Helical minibinder design against a DUF3168 domain-containing protein

The binder covered a patch of the DUF3168 domain-containing protein made up of β-strands, neighbouring loops and part of a helix. All structures and changes in binding described here were predicted by computation, and none was measured.

Target sequence: MTDLIKYVDKFLKDIFEPYEADVYYQEADKEVIKLPYVVYDSQSDAISRVREDFVFTVHIWGHEADILIRDEASQKIKDYIKDGTLKTQCVPMTIAVDFIGRSDVPVEDQQIRVKEVRFRVRYYDM

The starting design, an 84-residue minibinder: SKEKVKELIKELLKQLQVLHDNYIRELDRAIAREAERKRRSGGDDREAYRIQRREVKEIVEEQRRRLERFLERALRELRRAINS

Modelled complex:
Amino acid sequence: MTDLIKYVDKFLKDIFEPYEADVYYQEADKEVIKLPYVVYDSQSDAISRVREDFVFTVHIWGHEADILIRDEASQKIKDYIKDGTLKTQCVPMTIAVDFIGRSDVPVEDQQIRVKEVRFRVRYYDM
Amino acid sequence: SKEKVKELIKELLKQLQVLHDNYIRELDRAIAREAERKRRSGGDDREAYRIQRREVKEIVEEQRRRLERFLERALRELRRAINS
């Protein structure tokens, strides 16, 4: 759903704005971007004709020295999902949001850290 | 009192969240009933889908009425808190 992506894009950009981290959908241009930055994507499954589930995967890229930013931002995503902030921002869409989890993603460059955050948006098309 | 109004708004938002969660649960129950009806009919989903559409319409209309009643009550409570 195009409208859902717009809402999630704004949600992530608002969270990452204080860290001066650019937020990209699907891919970023590595040659012109600075750390930290965020890349996210989604995959969906039609559960029924009325419900579609979107799983969002967010990758927070940063220098190893910026670990506090990745930890704080990932916690903000979880907290705002838990307290209903994302759902409220998506009105009038009928959604429910579930936090799935977070993890560190191994990368070859020892000075680079990637944190993955995943959450599900259950969208009810009515 | 300012503090009483703040606490009332906090409680009203909590109640709104519960109302929404119950609505989502009702939608998921209708979806589950459709899946069971399809299974029992050997995979033919036409009748199961028609019933589910009716159930979803009813769930949406009931939620609209619940939200209207909630809003009316919330406004009365807020007026009392502001005037106290």

The binder's first helix made most of the initial contacts, setting His20, Tyr23, Ile24, Leu27, Asp28 and Ile31 against the target. Its second helix reached target Arg49 through Asp45 and Tyr49, and target Met126 through Val56 and Val60. Each trial was made from the best design so far, called the current lead, and compared with it.

In trial 1, I24L, E34K and D45L yielded a binder predicted to grip the target far less firmly than the starting design. Binder Ile24 had rested against target Ala96 and Tyr124, and binder Asp45 had formed a salt bridge with target Arg49, while Glu34 had no stable partner. The variant could not be placed reliably on the target. Leucine cannot replace a salt bridge and branches differently from isoleucine, so either lost charge pairing or altered fit may have mattered.

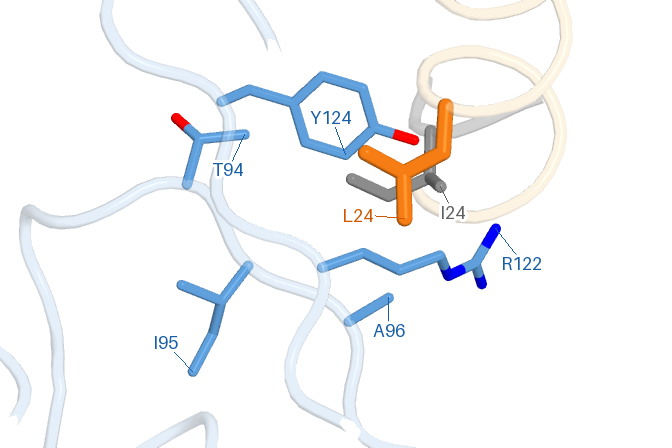
I24L is shown with the old side chain in gray, the new one in orange and target residues, including Ala96 and Tyr124, in blue. These views use one predicted model apiece and draw its polar contacts as dashes; the description keeps to bonds found in a majority of the models.

Trial 2 introduced D28R and Q52Y, which sharply lowered predicted affinity. Binder Asp28 had formed salt bridges with target Arg51 and Arg122 and a hydrogen bond to target Tyr124, whereas binder Gln52 only grazed target Val50. No dependable binding mode emerged. Putting a positive charge beside two arginines was the likelier cause, although the substitutions were not tested separately.

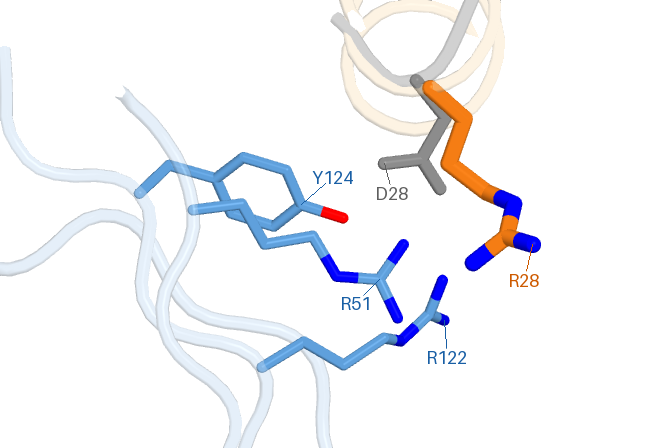
D28R is overlaid on the earlier design's pose beside target Arg51, Arg122 and Tyr124.

With I24Y, Y49R and Q52Y, the substitutions of trial 3, binding was expected to be severely compromised. The binder's Ile24, Tyr49 and Gln52 had lain against the target's Ala96 and Tyr124, against its Arg49 and near its Val50, respectively. Their replacements' contacts were uncertain because the complex was poorly defined. Tyrosine may have been too bulky for the space that isoleucine filled against the strands.

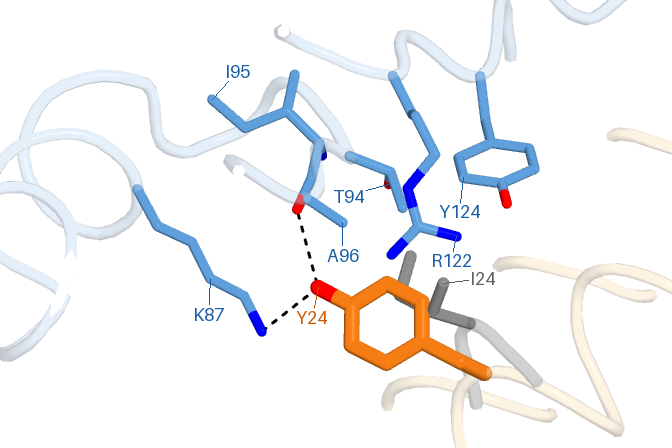
I24Y is shown among target Lys87, Thr94, Ile95, Ala96, Arg122 and Tyr124.

The predicted effect of H20P, Q52F and K57R in trial 4 was weaker binding. Binder His20 had leaned on target Lys87 and hydrogen-bonded to the backbone of target Ile95, while binder Gln52 and Lys57 made little or no contact. The variant's placement was unclear. Proline could not supply that hydrogen bond and tends to distort a helix, which made it the main suspect.

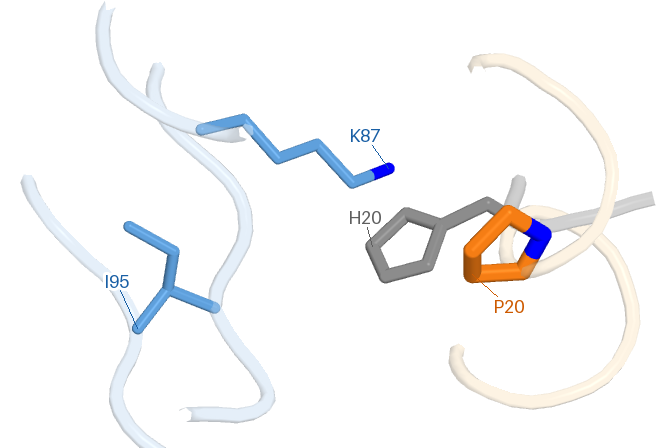
H20P is shown beside target Lys87 and Ile95.

In trial 5, H20Q, Y49F and Q52L gave a binder modelled to hold the target about as firmly as the current lead, and they were not adopted. Binder Gln20 stayed against target Lys87 but lacked the hydrogen bond to Ile95. Binder Phe49 preserved the contact with target Arg49, and binder Leu52 settled against target Val50. Either the hydrogen bond mattered little or the added hydrophobic contact made up for it.

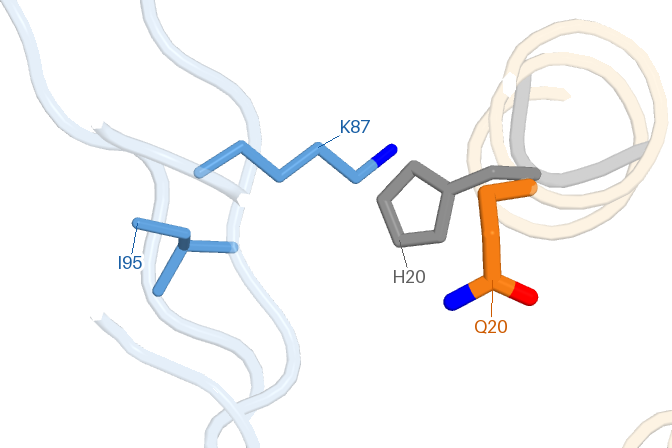
H20Q is shown with target Lys87 and Ile95.

Trial 6 combined H20R, I31Q and Y49E, and computed affinity fell steeply. Binder Ile31 had nestled among target Ser48, Arg51 and Tyr124, and glutamine put a polar group in its place. Arginine at binder position 20 may have been repelled by target Lys87, and Y49E removed the ring that had lain on target Arg49. Without a trustworthy model of the complex, these explanations could not be told apart.

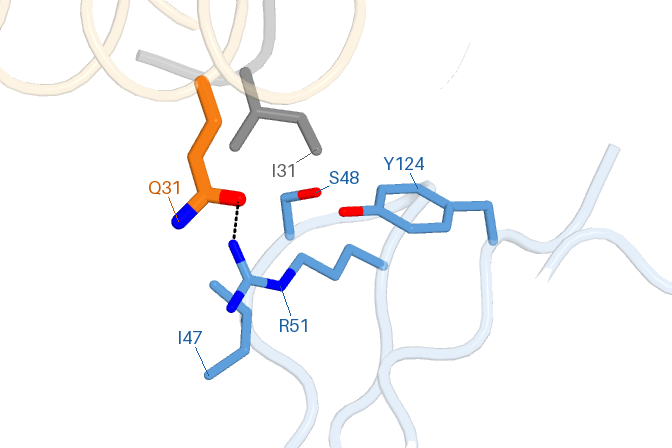
I31Q is shown near target Ile47, Ser48, Arg51 and Tyr124.

Once Q17E, D28S and Y49H were made in trial 7, binding was predicted to be compromised. Binder Gln17 had only brushed target Gly84 and Lys87, and binder Tyr49 had contacted target Arg49. The new contacts could not be established. Serine is short and neutral, so losing the salt bridges from binder Asp28 to target Arg51 and Arg122 was a plausible contributor.

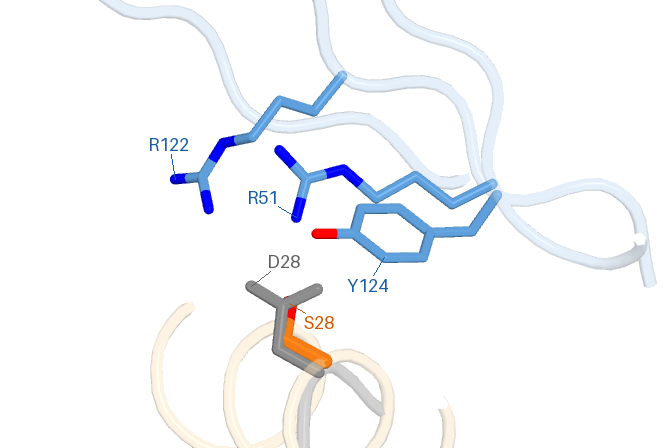
D28S is overlaid on the earlier design's pose with target Arg51, Arg122 and Tyr124.

The expected effect of L27V and V60P in trial 8 was much weaker binding. Binder Leu27 had covered target Tyr124 and Met126, and binder Val60 had met the same methionine from the second helix. The variant found no convincing position on the target. A shorter side chain on one helix and a proline within the other may have undermined this hydrophobic cluster from both sides.

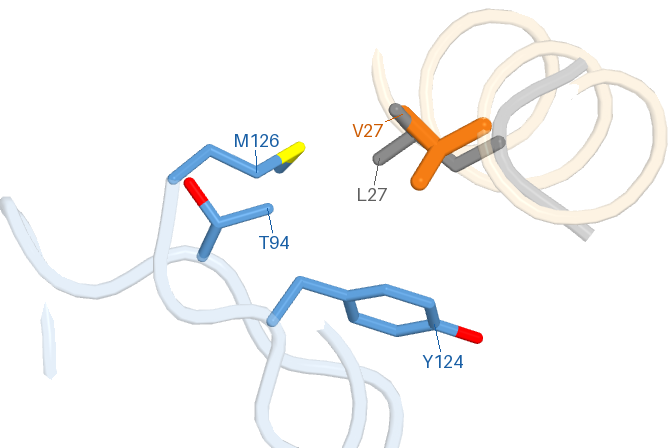
L27V is shown beside target Thr94, Tyr124 and Met126.

In trial 9, I24V, L27M and D28Q produced a binder predicted to hold on far less tightly than the current lead. All three original binder residues had touched target Tyr124, and the variant had no well-defined interface. The substitutions were modest individually, but together they reshaped the surface facing that ring and removed the charge that paired with target Arg51 and Arg122.

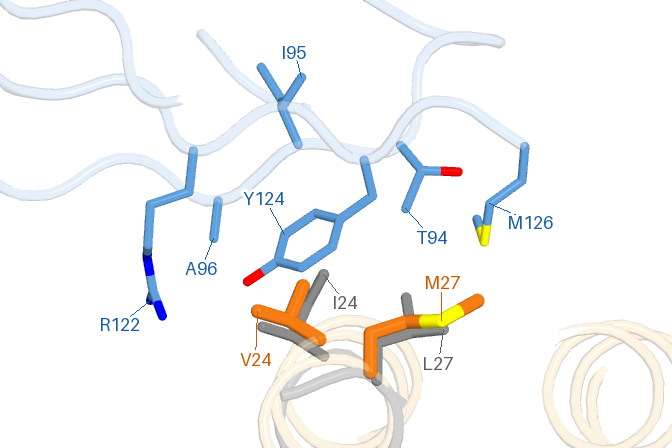
I24V and L27M are overlaid on the earlier design's pose near target Ala96, Tyr124 and Met126.

Trial 10 paired I24W with E34H and greatly reduced predicted affinity. Again the binder could not be positioned with confidence. Since binder Glu34 had made no lasting contact, the simplest inference was that tryptophan did not fit where Ile24 had met target Ala96 and Tyr124. The starting design remained the current lead.

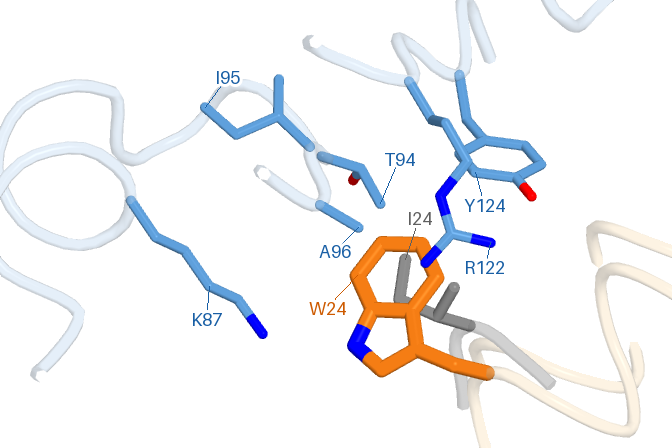
I24W is shown among target residues including Lys87, Ala96 and Tyr124.

With L16R and V56L in trial 11, binding was expected to improve, and both were carried forward. Binder Leu16 had no consistent contact, whereas Arg16 just reached target Thr88. On the second helix, binder Val56 had touched target Met126, and the longer Leu56 lay against target Val50 instead. Better coverage of that hydrophobic loop residue may have helped, as may a polar side chain at the rim of the interface.

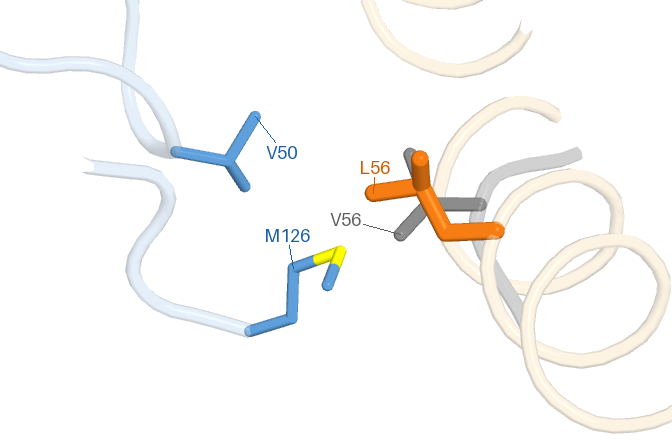
V56L is shown with target Val50 and Met126.

The computed effect of L27V, D45I and Y49W in trial 12 was weaker binding than that of the new current lead. Binder Val27 still touched target Tyr124 and Met126, Trp49 lay on target Arg49, and binder Tyr23 gained a contact with target Met126. Binder Ile45, however, made no regular contact where aspartate had paired with target Arg49. That salt bridge was the clearest loss, though the smaller valine may also have contributed.

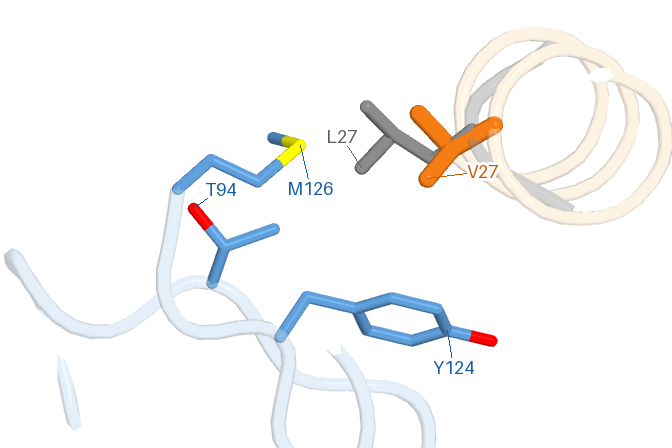
L27V is shown near target Thr94, Tyr124 and Met126.

In trial 13, L27V, I31W and the reversion L56V yielded a binder with a far looser predicted grip. In the current lead, Leu27 contacted target Tyr124 and Met126, Ile31 sat among target Val50, Arg51 and Tyr124, and Leu56 also touched Val50. The variant's binding mode was unresolved. Tryptophan may have crowded its site while the two valines thinned the packing nearby.

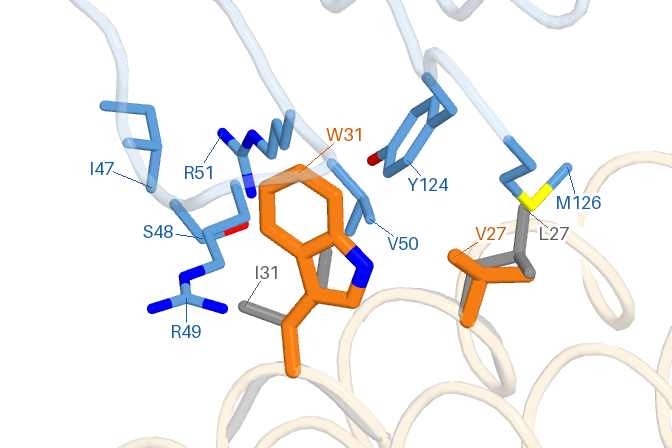
I31W and L27V are overlaid on the earlier design's pose near target Val50, Arg51, Tyr124 and Met126.

Trial 14 introduced Q15E, Q17N and Y49R, which raised predicted affinity and entered the current lead. Binder Gln17, by then hydrogen-bonded to target Lys87, gave way to an asparagine that bonded to the backbone of target Asp83. Binder position 15 had no stable contact before or after. The binder's new Arg49 lay against the target's Arg49 despite their like charges, and binder Glu34 gained a salt bridge to that target arginine, perhaps offsetting the repulsion. Y49R had also appeared in trial 3, which suggested that it was not the main problem there.

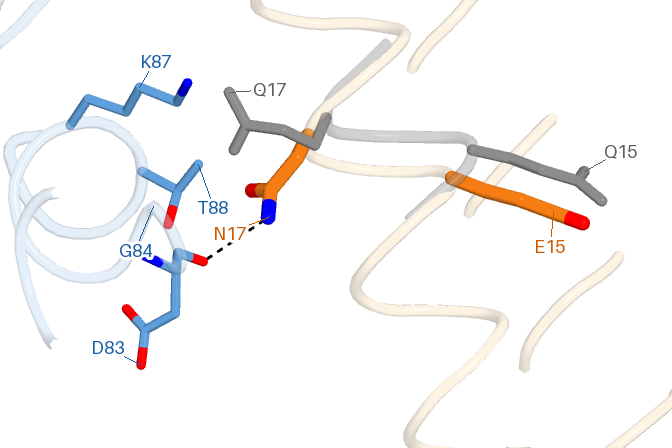
Q17N and Q15E are shown with target Asp83, Gly84, Lys87 and Thr88.

When L13K, R25D and Q52F were made in trial 15, modelled binding improved, and all three were kept. Binder Lys13 formed a salt bridge with target Asp83, where leucine had had no steady partner. Binder Phe52 packed against target Val50, which glutamine had only skimmed, while position 25 stayed off the interface. Binder Asn17 also gained contact with target Lys87, and binder Leu56 left target Val50 and lay against Met126. The new charge pair and the aromatic packing were both credible sources of the gain. The tolerance of Q52F here also strengthened the suspicion of proline in trial 4.

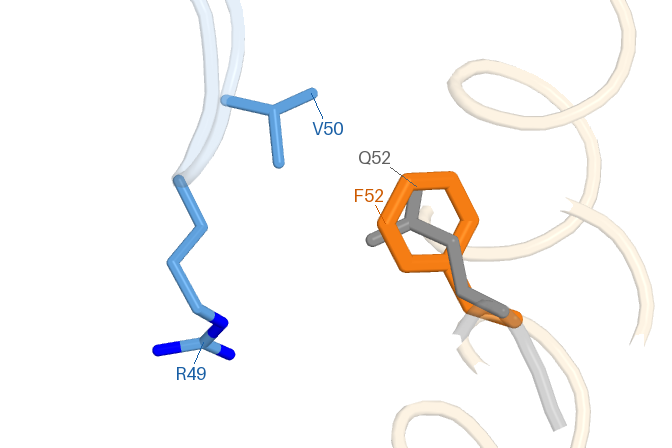
Q52F is shown beside target Arg49 and Val50.

The predicted effect of D28F, F52Y and L56M in trial 16 was far weaker binding. Binder Phe52 and Leu56 had covered target Val50 and Met126, respectively, and no reliable complex was obtained for the variant. Phenylalanine at binder position 28 could reproduce neither the salt bridges to target Arg51 and Arg122 nor the hydrogen bond to Tyr124, which probably accounted for much of the loss.

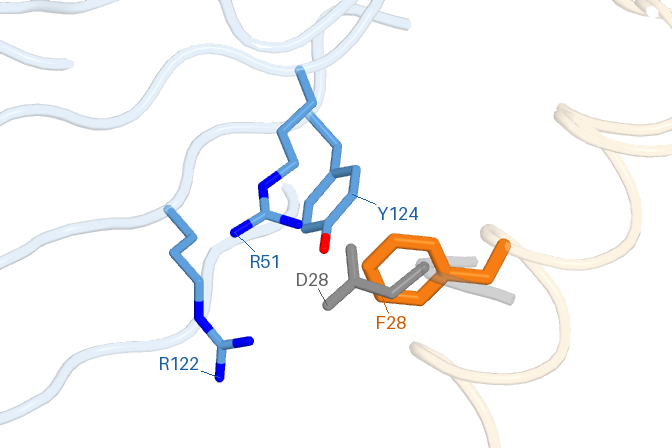
D28F is overlaid on the earlier design's pose beside target Arg51, Arg122 and Tyr124.

The best design was that of trial 15, carrying L13K, Q15E, L16R, Q17N, R25D, Y49R, Q52F and V56L. It was predicted to bind far better than the starting design, with a confidently modelled interface.

Final sequence: SKEKVKELIKELKKERNVLHDNYIDELDRAIAREAERKRRSGGDDREARRIFRRELKEIVEEQRRRLERFLERALRELRRAINS

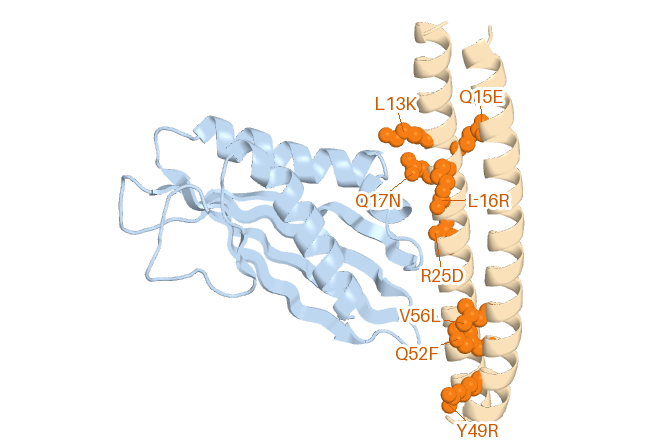
The final complex is shown with the target in pale blue, the binder in pale orange and the side chains that differ from the start as orange spheres.

Overall, the predictions favored keeping the centre of the binder's first helix: an aspartate at 28 facing target Arg51, Arg122 and Tyr124, and medium-sized aliphatic side chains at 24, 27 and 31 around target Ala96, Tyr124 and Met126. Every variant that altered one of these four positions fared worse, though always alongside other substitutions. At binder position 20, beside target Lys87, histidine was retained and glutamine appeared tolerable.

The predicted gains came around that centre. The favored design met the target helix bearing Asp83, Lys87 and Thr88 with charged or polar residues, namely Lys13, Arg16, Asn17 and Asp21. It offered the acidic Glu34 and Asp45 to target Arg49, and the hydrophobic Phe52, Leu56 and Val60 to target Val50 and Met126. The predictions argued against removing the negative charge at binder position 28 or 45, placing large aromatic rings at 24 or 31, and putting proline within either helix.